The target is a HAD family hydrolase from Cyanophyceae. Its binding site is mostly loop, formed by the N-terminus and a stretch near the C-terminus, and offers both exposed backbone and nonpolar side chains.

Target sequence: MKINSQTFTDVRLIATDVDGTLTHHHKFTSSLFDALQKLANLRIHVLLVTGRSAGWVSALVNYLPVVGAIAENGGIYLTADGKTEPLVLIPDLTVHRQQLTNIFENLKQQFPNLNPSSDNRFRLTDWTFDLDGLSPQDLQAIAAFCEENGWSFTYSTIQCHIKPIGQDKAGGIIQVLEKHFPELTRSQVVTLGDSPNDESMFNPKFFPRSVGVANVLDYAPQMQYLPTHVMTQPEVEGFYEFVELVVEAI

Starting minibinder, 93 residues: MKKLSKEEKEALIEQAKRYKGVKDPDKLFSLAKKHEEAGEDADEAAFSLAYAAYLLFKEQGDKEKAAKAKLFMIFLLLKNGVSPEEIEEFFKE

A model of the two together, with the target as the first chain:
């Protein structure tokens, strides 16, 4: 049982959500860049893991000191050198997008005010729509509807996602680790998040060490797994708090 | 036999307080068992979750579930080499 200053020893890779974890009120701040520079100086890898589209993350991997990013909640991996790798099998993208359109239109019969998110047209693997106006009970009903029709569902502070069964952040991270970081053990990885689309990263069967920023607990009723540690600060300040603990453990 | 320092006891209590805000002790206890099954690296989280569940079961007056959560906490402490004397001290009011 590791406690206090020994909790975050031997961290070699940090796999982290972006929105609501590395941001402050939807913006990047100097705290993020300072934290990332500290990790880079220690040669600790940072892997971004997000619900956002591949196009969105391609800018981040180009400018931030990160080894890559997983987009669309485990659908696509972008390497730091700008290459893309699919993490899910989609034999025919046109058919796939049509199936997503069909499930969304069926969902709208029960929820007529749903709107596709502005970025939905750029998505490959998932279908996105706005979170606004949806209660926790609505989100639970939407998730059940998607499951009954052979799709998985998740949401974050930003938007809702309909996606293939089995596509999640944990599965994406595991594939990336096995292919690109085979020298690392799971005990050398820490996952971070704040919302329901991060809960697979909190599964202790896959990741023995996971961290939530303080705002993660707002979603606890909706999550099957909780992180192994919760920071005192929300959002990017919680991430910074975590990085300071990693630095202190060296 | 391991003794828990004051700092270590306070760290375990602090994590339990953060999870107590979930206010669903059955869920917390179920998660505690899942973390223990995942291996020794997750035993700190298992303890903190079980402790949060224990405190909530006590507040609810559910003596049976509080006793089960307490027994699970004792099991985790013993598993990690904490002495019976230190375990008894941990549970003193």

All structures and outcomes here are predictions from a structural model, plausible but not confirmed by experiment.

At the start, binder helix 1 lies along target residues P227 to V230, and helix 2 meets target P204 and the segment from A220 to T228. Helices 3 and 4 reach the target's N-terminus. Each design mutates the current lead, the best binder so far, and is compared with it.

## Design 1: helix 2 and the following loop

L31M + K34S + A42Y gives a large predicted loss. In the current lead, binder L31 rests against target Y225 and L226, while binder K34 and A42 only graze the site. The mutant cannot be placed on the target with confidence, so contacts do not show which mutation is responsible.

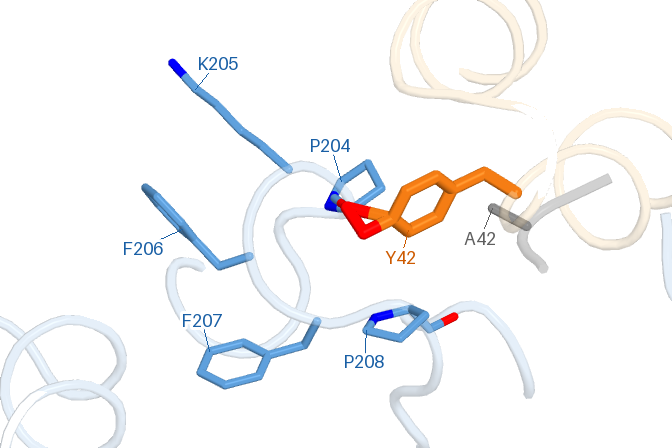
A42Y near target P204, F206 and P208, with the old side chain gray, the new one orange and target residues blue. Dashes in these pictures mark polar contacts in a single prediction; the text goes by what most predictions agree on, which may be fewer bonds.

## Design 2: positions 11 and 35

A11R + H35Y ranks far worse. Binder A11 originally brushes target N4, and binder H35 sits against target P204 and T228. Both replacements add bulk, but without a reliable model of the complex their effects cannot be told apart.

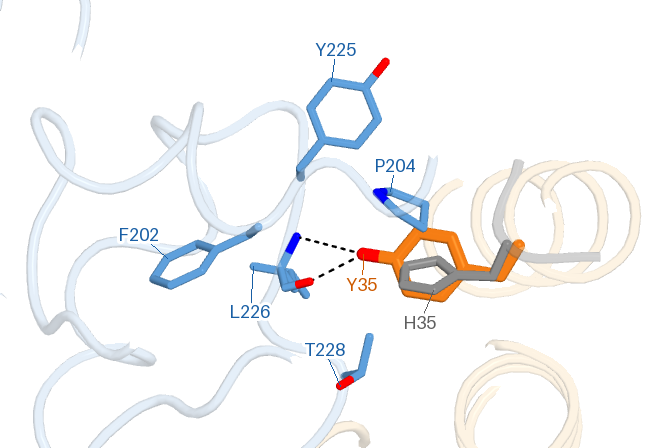
H35Y with target P204, Y225, L226 and T228.

## Design 3: positions 7, 8 and 80

With E7S + E8I + N80I, computed binding is about unchanged, and the starting binder remains the current lead. Binder I8 adds contact with target N4, and S7 skims target S5. Binder I80 trades a hydrogen bond to the target M1 backbone for contact with target I3. Packing against target H229 and T228 thins elsewhere, so the changes may cancel.

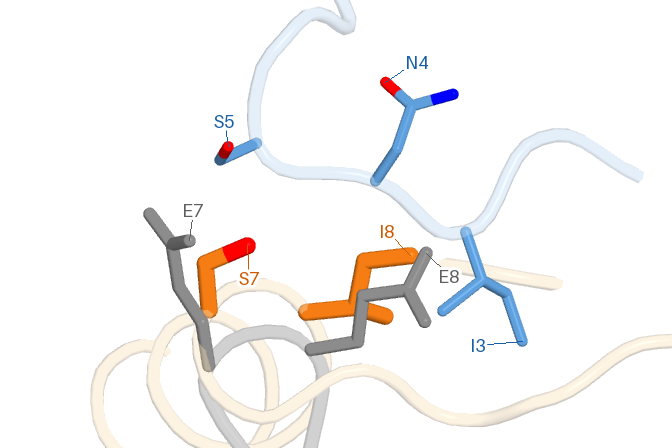
E8I and E7S beside target I3, N4 and S5.

## Design 4: positions 19 and 35

Y19F + H35Y is predicted to bind more tightly and becomes the current lead. Binder F19 gives up the tyrosine's hydrogen bonds to the backbone of target P227 and T228 but still touches V230. Binder Y35 keeps the histidine's contacts and adds a hydrogen bond to the target L226 backbone. Tyrosine's longer reach may help, though neither mutation is tested alone.

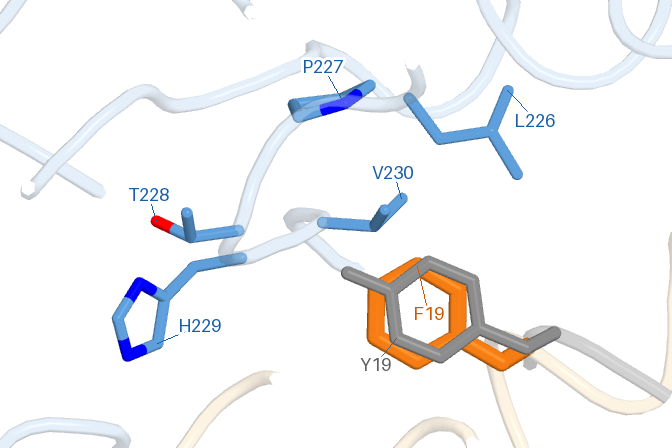
Y19F with target residues L226 to V230.

## Design 5: positions 27 and 44

K27F + E44Y lowers predicted affinity. Binder K27 hydrogen-bonds to the backbone of target A220 and M223, whereas phenylalanine merely leans on target L226. Binder E44 hydrogen-bonds to target S5 and H229 and touches M1 and I3, while tyrosine only packs against H229. Losing these polar links probably costs more than the rings return.

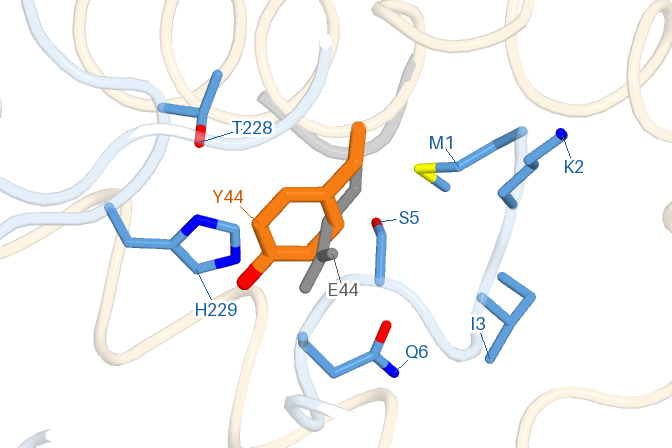
E44Y with target M1, I3, S5 and H229.

## Design 6: position 11

A11R alone produces a large predicted loss. In the current lead, binder A11 lies against target Q6, and with arginine no dependable binding arrangement emerges. The long, charged side chain seems poorly accommodated in this sequence, which may also account for design 2.

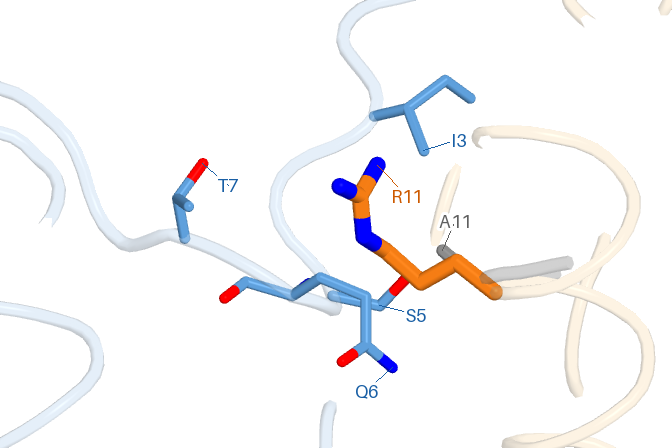
A11R laid onto the earlier design's pose, near target S5, Q6 and T7.

## Design 7: position 18

Computed binding goes up with R18I, which is carried forward. Binder R18 hydrogen-bonds to the target V230 backbone and touches V230 and T232. Isoleucine drops the bond but keeps both contacts. A compact nonpolar side chain plausibly suits the valine and the threonine's methyl group better than a flexible, charged one.

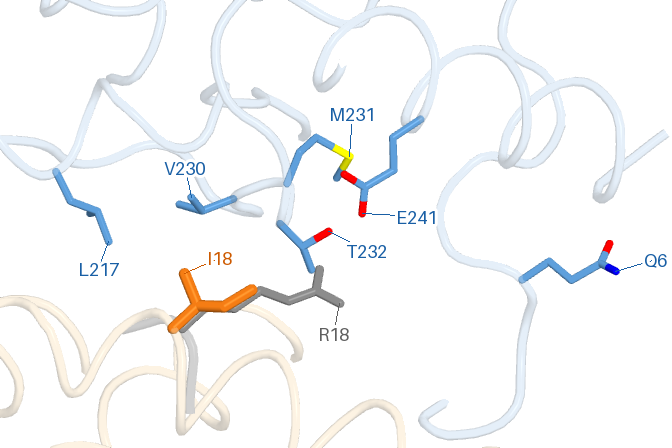
R18I with target L217, V230 and T232.

## Design 8: positions 11, 21 and 71

A11R + G21K + L71E ranks better, and all three mutations join the current lead. Binder R11 now hydrogen-bonds to target T7 and the S5 backbone and lies against T7 and H229, where alanine had no lasting contact. Binder K21 only grazes target L217, and E71 has no stable target partner. Elsewhere, binder E40 gains a salt bridge with target K2.

The contrast with design 6 suggests that arginine here depends on the surrounding sequence. R18I, G21K or L71E may enable it, but the contacts do not reveal which.

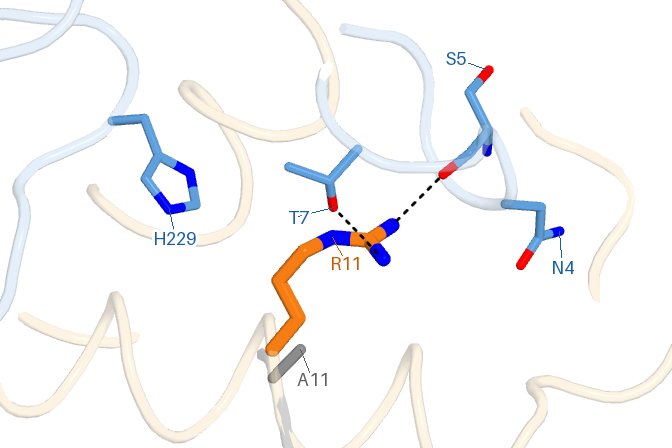
A11R with target N4, S5, T7 and H229.

## Design 9: positions 27, 42 and 47

K27L + A42G + F47I is predicted to bind more weakly. Binder L27 touches target A220, but its side chain cannot donate lysine's hydrogen bonds. Binder I47 loses the phenylalanine's contact with target I3, and position 42 stays peripheral. The salt bridge to target K2 also disappears, so several losses may contribute.

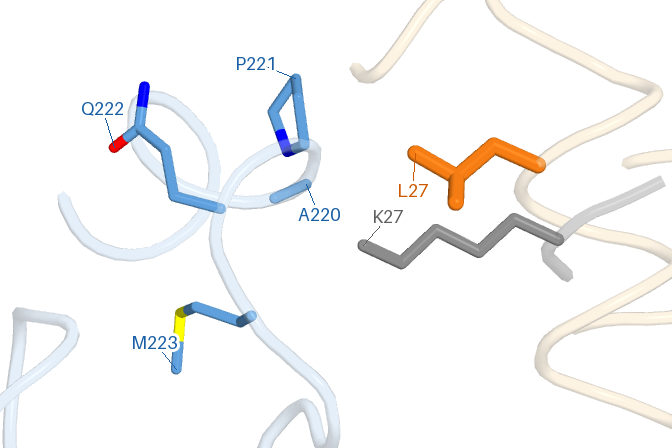
K27L beside target residues A220 to M223.

## Design 10: position 28

L28R brings a predicted loss. Both leucine and arginine make only glancing contact with target L226. However, neighboring binder K27 loses its hydrogen bond to the target A220 backbone, perhaps because a second positive charge disturbs its placement.

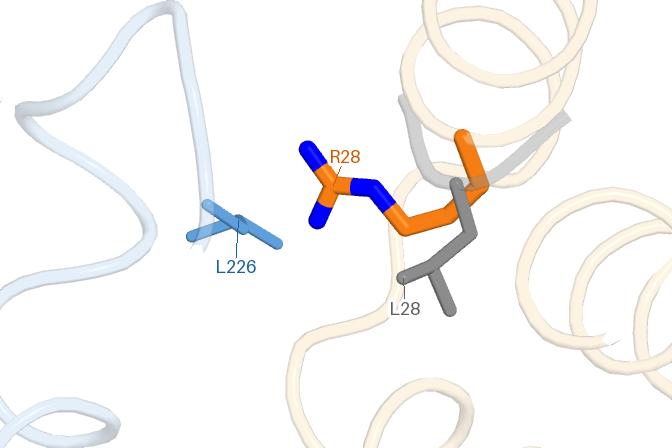
L28R near target L226.

## Design 11: positions 4 and 27

Predicted affinity is lower for L4F + K27R. Binder F4 settles against target N4, which leucine hardly reaches, and binder R27 retains the bonds to the backbone of target A220 and M223. The contacts do not explain the decline, and either mutation could cause it.

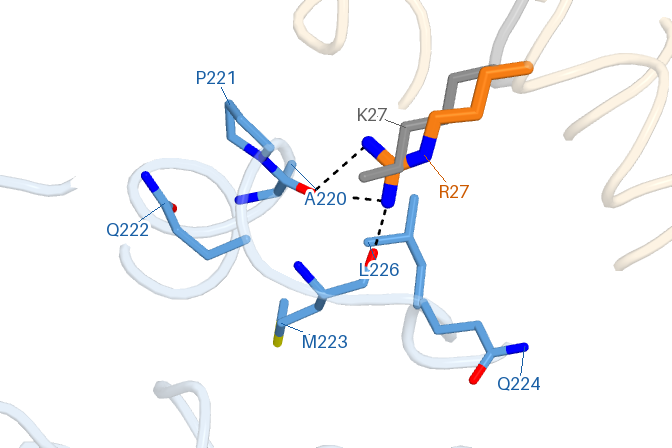
K27R with target A220, M223 and L226.

## Design 12: positions 11, 31 and 45

R11E + L31P + A45L ranks far worse. Binder E11 hydrogen-bonds to target H229 but loses S5 and T7. Binder P31 no longer touches target L226, and L45 meets target L226 instead of T228. Proline may distort helix 2, which would fit the accompanying loss of binder K27's hydrogen bonds, but its effect is not isolated.

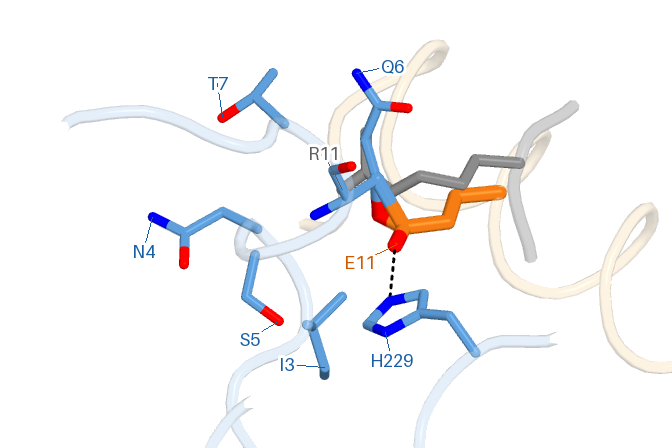
R11E with target S5, T7 and H229.

## Design 13: positions 15, 40 and 41

Computed binding falls sharply with Q15L + E40K + D41F. In the current lead, binder Q15 hydrogen-bonds to target H229 and the V230 backbone, binder E40 pairs with target K2, and binder D41 bonds backbone to backbone with target M1. The mutant has no trustworthy placement. Leucine's lack of a polar group and repulsion between the lysines are both possible causes.

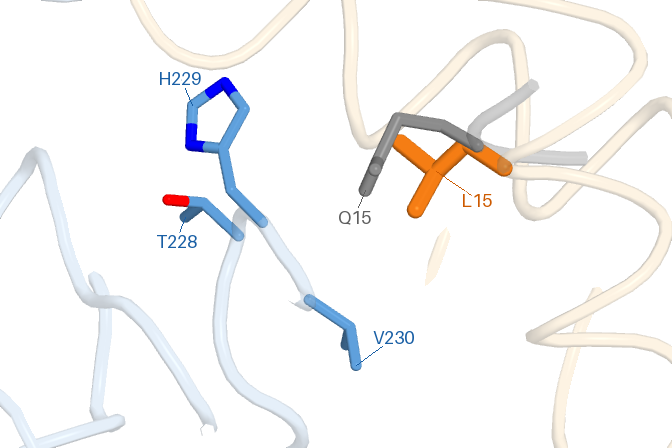
Q15L with target T228, H229 and V230.

## Design 14: position 31

L31Y is predicted to bind far more weakly. Binder L31 touches only target L226, while tyrosine also reaches Q224 and Y225 and hydrogen-bonds to the backbone of A220 and M223. Yet binder R11, Q15 and E40 lose packing against target T7, H229 and K2, respectively. The larger ring may shift the binder, gaining local contacts at the expense of distant ones.

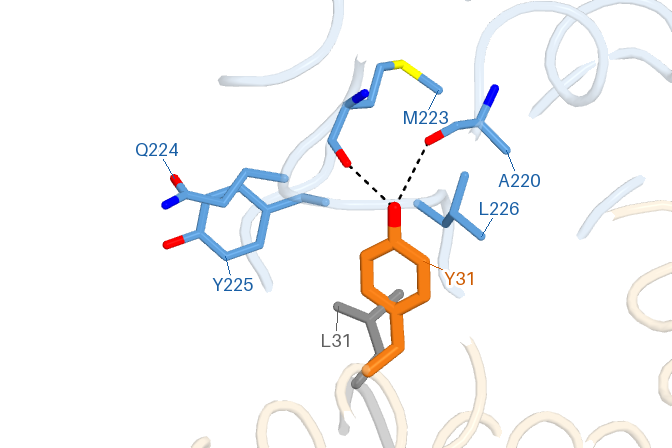
L31Y with target A220, M223, Q224, Y225 and L226.

## Design 15: positions 11, 19 and 80

R11E + F19I + N80R gives a large predicted loss. Binder E11 holds target S5 but not T7 or H229. Binder I19 loses the ring's contacts with target L226 and V230, and binder R80 leaves target I3. The salt bridge to target K2 goes too, so the cost is probably shared across the interface.

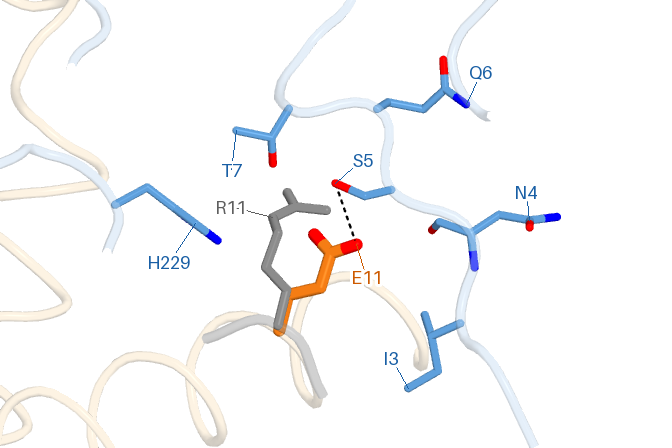
R11E near target N4, S5, T7 and H229.

## The resulting binder

Design 8 is the best overall. It carries A11R + R18I + Y19F + G21K + H35Y + L71E, ranks far better than the start and has a confidently predicted interface.

Final sequence: MKKLSKEEKERLIEQAKIFKKVKDPDKLFSLAKKYEEAGEDADEAAFSLAYAAYLLFKEQGDKEKAAKAKEFMIFLLLKNGVSPEEIEEFFKE

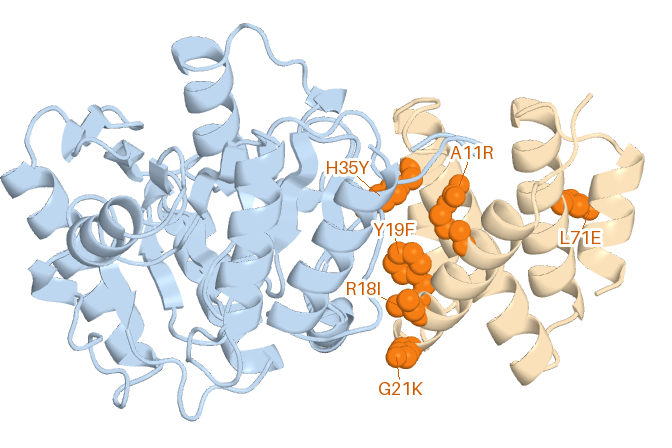
The final complex, with the target pale blue, the binder pale orange and side chains that differ from the start as orange spheres.

On binder helix 1, the predictions favor nonpolar I18 and F19 against target V230, beside a polar Q15 that bonds to target H229 and the V230 backbone. Binder R11 can link target S5, T7 and H229, but it appears in a gain only alongside I18, K21 and E71.

On helix 2, they favor lysine at 27 to donate hydrogen bonds to the backbone of target A220 and M223, leucine at 31 against target L226, and tyrosine at 35 to touch target P204 and bond to the L226 backbone. At the target's N-terminus, the favored binder pairs acidic E40 with target K2, bonds the backbones of D41 and E44 to target M1, and sets aromatic F47 against target I3.

Single mutations argue against tyrosine at binder position 31 and arginine at 28. Combined mutations warn, less directly, against replacing binder K27, Q15 or E40, shrinking F19 or F47, and placing glutamate at 11 or proline at 31. Above all, the predictions disfavor extra contacts at one position when they come with losses across the rest of the interface.